# Sequence changes in a nanobody designed against FeoA

The target was the iron transporter FeoA: MARTVDDLQPGESGIVKKHRVHGSLGKHLREMGLINGTAIKLERRAPLGYPVEIRIQGFSLALRKEEAQAIELQ

The starting nanobody (VHH), with each chain numbered sequentially as shown, was: EVQLVESGGGLVQPGGSLTLSCAASGSSFIIDFMAWYRQAPGKKRELVAGITYSGLTLYMDSVKGRFTISRDNAKNSVYLQMNSLRAEDTAVYYCAAETGGIILRQYWGQGTLVTVSS

Predicted starting complex, target first:
């Protein structure tokens, strides 16, 4: 299986390969640079594991499991 | 046609708080994404915070922990609670709304001025 943002530990970074986040959120993620080659960091997980807080190019986002799994890493 | 009306801007001292409000009317579709942008004089308009219909949020780093975005889906309204305001937060704040589907449409409010000055 491809490695995804959901596989990161708190404080860990990965390099984005591609993502399948749909709709307006997906559009904004691409505009903020969620594209091949961009570094992404998982900052923390909520106590129940989700949402996860990620950081990319000056933004913080809260992602659910399905969005975290939709962001494939190199 | 979707119309957005912002309110809540004003003059505030550093460390102060403001709540911005924006109500959307005229939408035949679910508003997939609502957001606040800001534009300071001589600067590009930048995304400050956004929120999806399901409640997922994003924030620019410089406002994380100080600003809170929320929405009321029944009223098609979005709010921005701005705390611990700083001079660099001074800008015209614009409400934006995006409808989902094959053809994405983006709608803008007229803007509300926030001035943070001592």
């Amino acid at each position: 299986m491809a490695r995804t943002v959901d596989d990161l530990q708190p404080g860990e970074s990965g390099i984005v390969k591609k993502h399948r986040v749909h709709g307006s959120l997906g559009k904004h993620l691409r505009e903020m640079g969620l594209i091949n080659g961009t570094a992404i960091k998982l900052e923390r997980r909520a106590p129940l594991g989700y949402p996860v807080e990620i950081r990319i190019q000056g933004f913080s986002l809260a992602l659910r499991k399905e969005e975290a799994q939709a962001i494939e890493l190199q | 046609e979707v119309q957005l009306v912002e309110s809540g801007g004003g003059l505030v001292q550093p460390g102060g708080s403001l709540t911005l409000s924006c109500a959307a009317s005229g939408s035949s579709f679910i508003i997939d994404f609502m957001a606040w942008y800001r534009q300071a004089p001589g600067k590009k308009r930048e995304l400050v915070a956004g929120i999806t219909y399901s409640g997922l949020t994003l924030y620019m780093d410089s406002v994380k922990g100080r600003f809170t975005i929320s929405r009321d889906n029944a009223k098609n309204s979005v709010y921005l609670q701005m705390n611990s305001l700083r001079a660099e937060d001074t800008a015209v704040y614009y409400c934006a709304a995006e409808t989902g589907g094959i053809i994405l449409r983006q709608y803008w409010g007229q803007g509300t001025l926030v001035t943070v000055s001592s």

All structures and effects on binding described here were computed, not measured.

1. The first design combined L58→F in CDR2 with L104→V in CDR3, and predicted binding was reduced. In the parent sequence, binder L58 lay against target F59 and L61, and binder L104 against target K27. The variant could not be placed reliably on the target, so neither change could be singled out. Both were dropped.

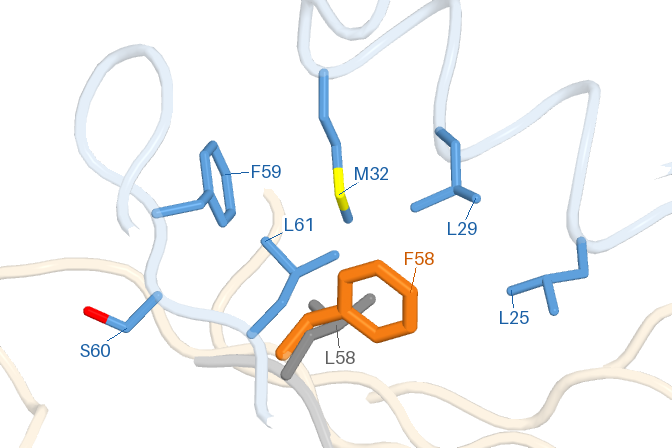
L58→F near target M32, F59 and L61, with the old side chain in gray, the new one in orange and target residues in blue. Each close-up shows one of several predicted models, with close polar atoms joined by dashes; the text counts only contacts that most of the models share.

2. Together, D32→G, L56→F, L58→R and L104→R were disfavored by the calculation. Binder D32 in CDR1 had hydrogen-bonded to target S24, while the leucines had rested on target R64, F59, L61 and K27. No dependable binding geometry emerged. Removing a polar side chain and putting charges at packing positions may both have contributed. The parent sequence was retained.

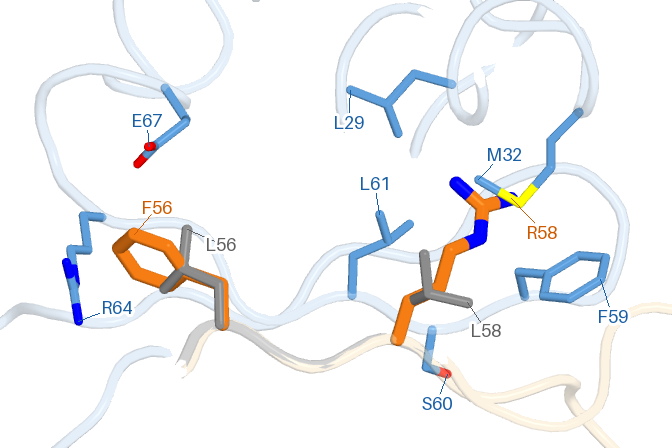
L58→R and L56→F laid onto the earlier design's pose, near target F59, L61 and R64.

3. With S54→Q and Y59→V in CDR2, predicted binding was improved. Binder position 54 exchanged a hydrogen bond to target R64 for packing against it, and position 59 kept its main-chain hydrogen bond to target S60. Binder L47 shifted from target F59 to M32, binder L56 gained target L25 and L63, and binder M60 left target F59. This hydrophobic rearrangement may explain the gain, although neither change was isolated. Both entered the parent sequence.

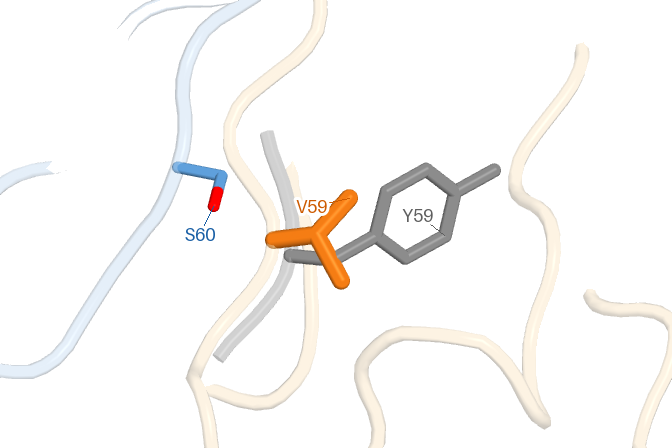
Y59→V beside target S60.

4. Q54→W was predicted to be harmful. Tryptophan lay against target R64 as glutamine had, but binder L58 lost contact with target L25, and binder E98 lost its hydrogen bond to target S24. The bulky ring may have displaced the binder without adding a partner. Glutamine was kept.

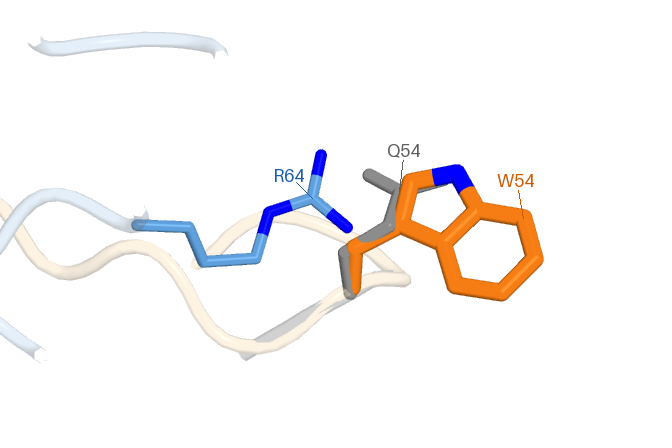
Q54→W beside target R64.

5. The design carrying L56→F was less likely to bind, by the model. Leucine had fitted among target L25, L63, R64 and E67, whereas the variant had no well-defined placement. A rigid aromatic ring was possibly too wide for this site, and the change was discarded.

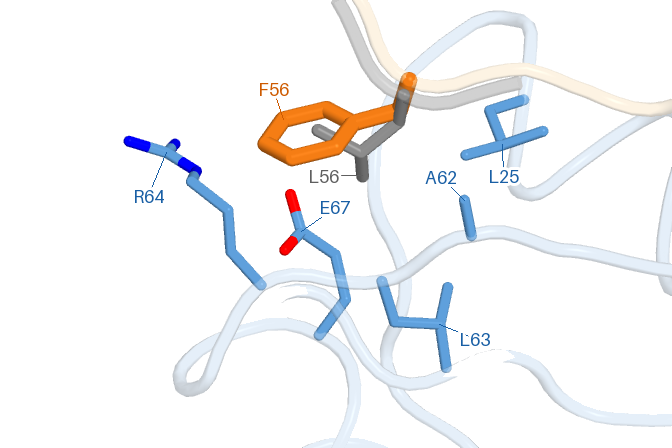
L56→F among target L25, L63, R64 and E67.

6. T57→W in CDR2 gave a large predicted gain. Threonine had offered only a main-chain hydrogen bond to target A62. Tryptophan preserved it and spread across target E53, S60, L61 and A62. Its broad, flat ring probably covered these strands well enough to outweigh the loss of binder L58 contacts with target L25 and F59. This design became the parent sequence.

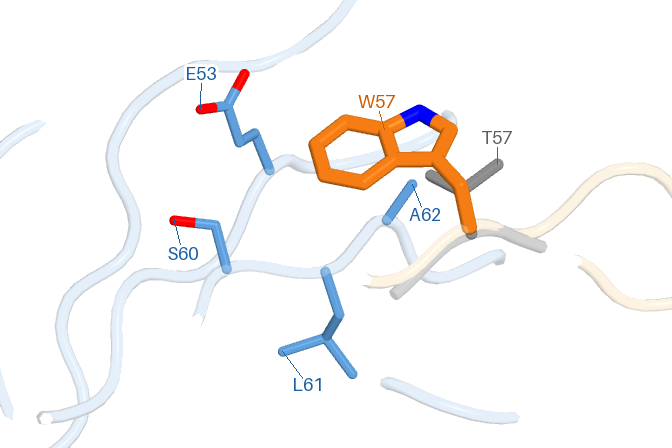
T57→W with target E53, S60, L61 and A62.

7. After W57→K, predicted binding was sharply reduced. The main-chain bond to target A62 survived, but the ring's packing vanished, and renewed contact between binder L58 and target F59 did not compensate. Lysine formed no salt bridge with nearby target E53 and was presumably too slender to cover the strands. Tryptophan stayed.

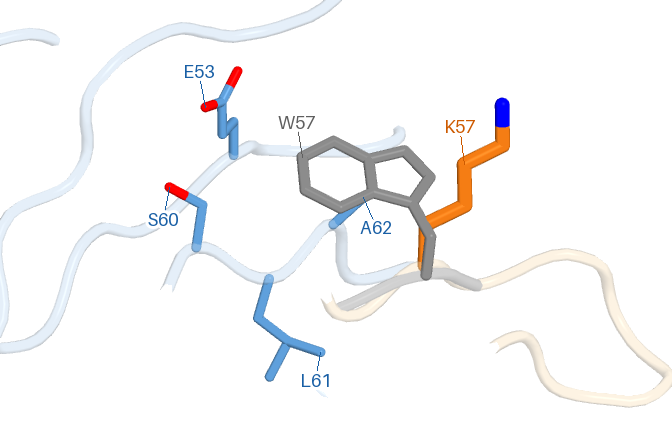
W57→K with target E53, S60, L61 and A62.

8. The calculation strongly disfavored W57→Y. Tyrosine still touched target A62 and kept the main-chain bond, but missed target E53, S60 and L61. Binder L58 also lost target L61. Aromatic character alone thus seemed insufficient without the reach of tryptophan, which was retained.

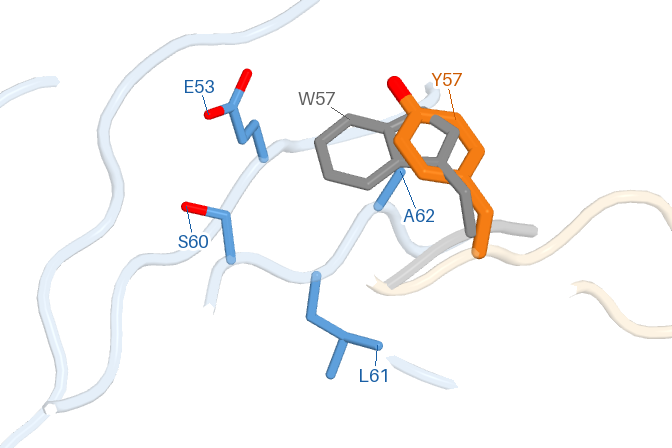
W57→Y with target E53, S60, L61 and A62.

9. The combination of D32→Y, Q54→S, V59→Y and I102→D produced a predicted loss. Binder position 32 only grazed target S24 before and after, and position 102 had no lasting contact. Serine at 54 scarcely reached target R64, while position 59 kept its main-chain bond. Binder L47, L58 and M60 all left target M32, with the leucines moving to target F59. Reversing the changes of design 3 plausibly caused this shift, though the other changes could not be excluded. None was adopted.

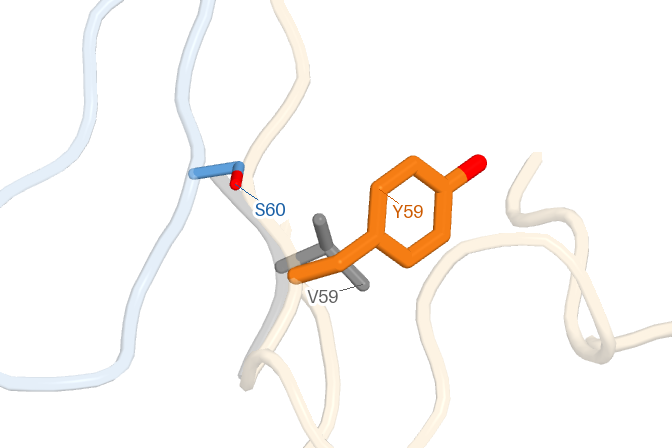
V59→Y beside target S60.

10. L58→T was predicted to be very harmful. Threonine stayed against target L61 and added a hydrogen bond to the backbone of target S60, but lost the leucine's contact with target M32. Binder L47 and M60 also left that methionine, while binder L47 and D61 settled against target F59. The new polar bond apparently could not replace the hydrophobic cluster, and leucine was kept.

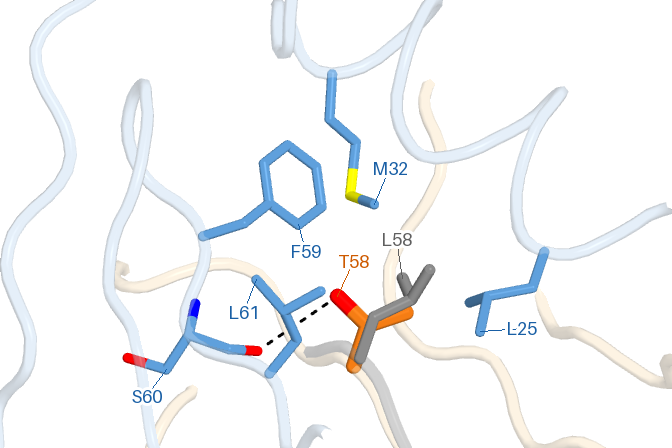
L58→T near target M32, F59, S60 and L61.

11. A design with F33→L, L56→F, L58→F and L104→F was much less likely to bind, by the model. Binder F33 had lain against target S24 and H28, and the leucines had met target residues including L63, M32 and K27. The variant yielded no trustworthy complex. L56→F had been disfavored alone and may have contributed here. The parent sequence stood.

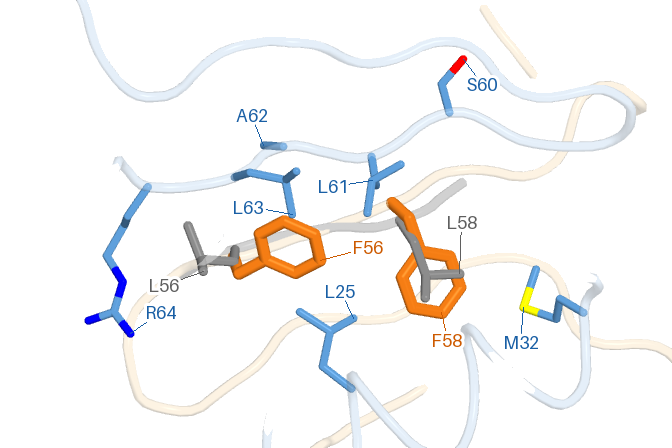
L56→F and L58→F laid onto the earlier design's pose, near target L25, M32, L61 and L63.

12. W57→H, L58→E, V59→W and E98→L together brought a large predicted loss. They removed the tryptophan covering the target strands, put a charge where leucine had met target M32 and L61, and eliminated the carboxylate that bonded to target S24 and H28. With the variant's position unresolved, these effects could not be separated. All were dropped.

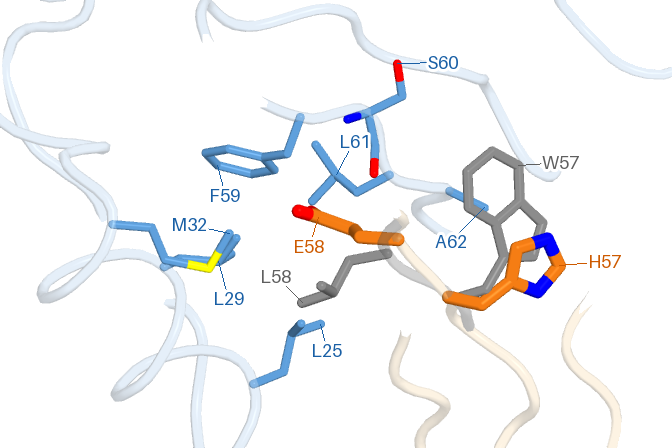
W57→H and L58→E laid onto the earlier design's pose, near target M32, S60, L61 and A62.

13. L56→M was favored by the calculation. Methionine kept the contacts with target L63, R64 and E67 and also reached target L25, although binder L58 lost target L61. A flexible, unbranched chain probably followed this surface better than leucine or the rigid phenylalanine. Methionine joined the parent sequence.

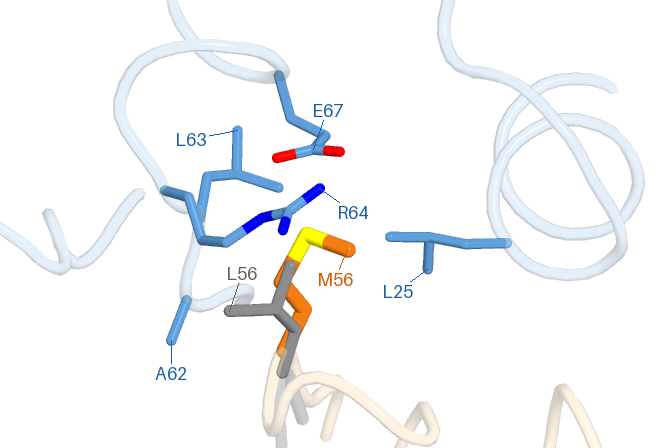
L56→M among target L25, L63, R64 and E67.

14. Predicted binding was greatly reduced by T52→L with L104→D. Binder position 52 touched target L25 with either side chain. Aspartate at 104 gave up packing against target K27 and hydrogen-bonded to target S24, while binder D32 lost its own bond to that serine. Competition between the aspartates was one possible cause, and added bulk at 52 another. Neither change was kept.

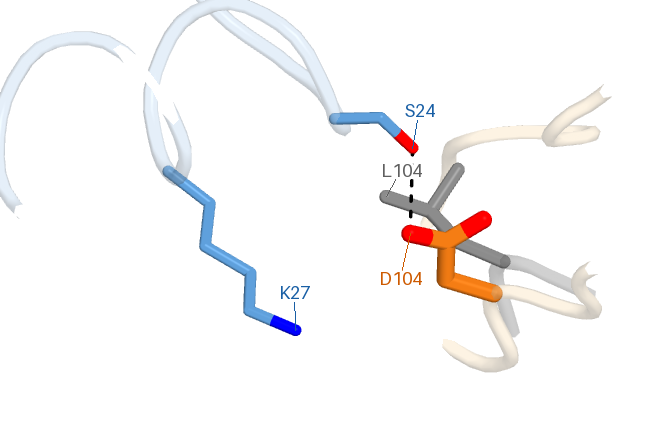
L104→D near target S24 and K27.

15. W57→L led to a large predicted loss. Like tyrosine, leucine retained only the packing and main-chain bond at target A62. Binder L58 regained target L61, but a smaller hydrophobic side chain appeared unable to substitute for the wide tryptophan ring. The parent sequence was retained.

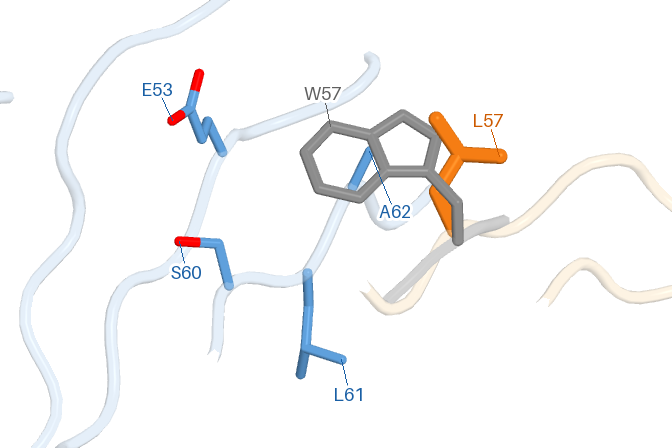
W57→L with target E53, S60, L61 and A62.

16. G55→Q in CDR2, combined with T99→I, G100→I and G101→T in CDR3, was predicted to be helpful. Binder I100 made a new contact with target G23, and binder L104 gained target S24. Positions 55, 99 and 101 had no persistent target contact before or after. Extra packing, or stiffer loops with fewer glycines, might account for the result, but no change was tested alone. All were carried forward.

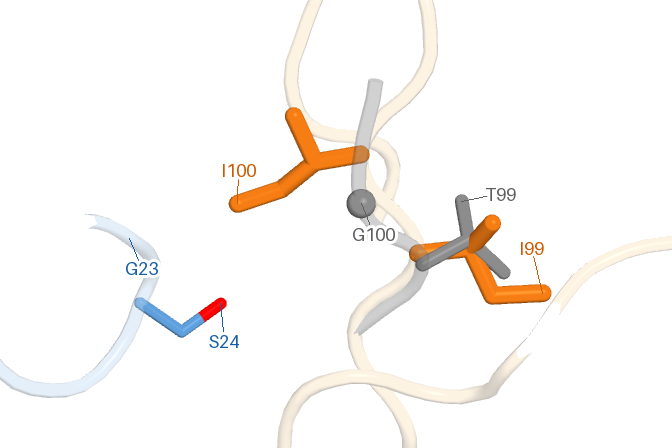
G100→I and T99→I near target G23 and S24.

Design 16 was the best overall, with predicted binding greatly improved over the start. It carried S54→Q, G55→Q, L56→M, T57→W, Y59→V, T99→I, G100→I and G101→T.

Its sequence was: EVQLVESGGGLVQPGGSLTLSCAASGSSFIIDFMAWYRQAPGKKRELVAGITYQQMWLVMDSVKGRFTISRDNAKNSVYLQMNSLRAEDTAVYYCAAEIITIILRQYWGQGTLVTVSS

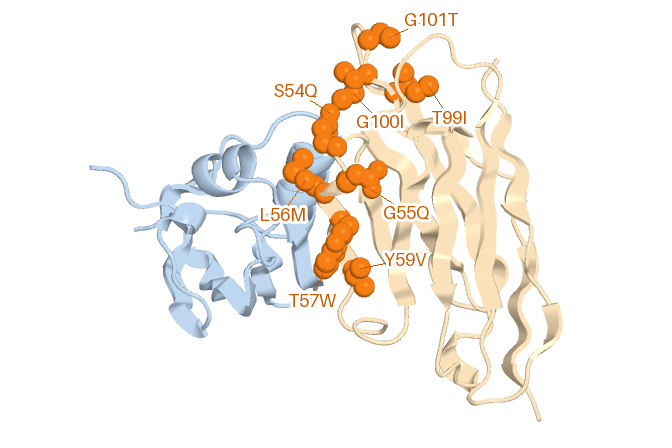
The whole final complex, with the target in pale blue, the binder in pale orange and side chains that differ from the start as orange spheres.

Overall, the predictions favored a binder whose CDR2 paired with a target strand, through main-chain bonds from binder positions 57 and 59 to target A62 and S60. The clearest preference was for tryptophan at 57, which covered more of the strands than threonine, lysine, tyrosine or leucine. Flexible, nonpolar methionine was preferred at 56, against target L25 and L63. Leucine was preferred at 58, where it joined binder framework residues L47 and M60 around target M32. Glutamine at 54 and valine at 59 were favored as a pair.

Around this core, the favored design kept binder D32, F33 and E98 at the target helix bearing S24 and H28, supplying hydrogen bonds and aromatic packing. Nonpolar binder I100 and L104 lay against target G23 and S24, though all these CDR1 and CDR3 positions were varied only in combinations. Salt bridges from binder D61 and K64 to target R55 and E53 were present but never tested by substitution. The predictions argued against a smaller residue at 57, tryptophan at 54, phenylalanine at 56 and a short polar residue at 58, where an added hydrogen bond came at the cost of hydrophobic packing.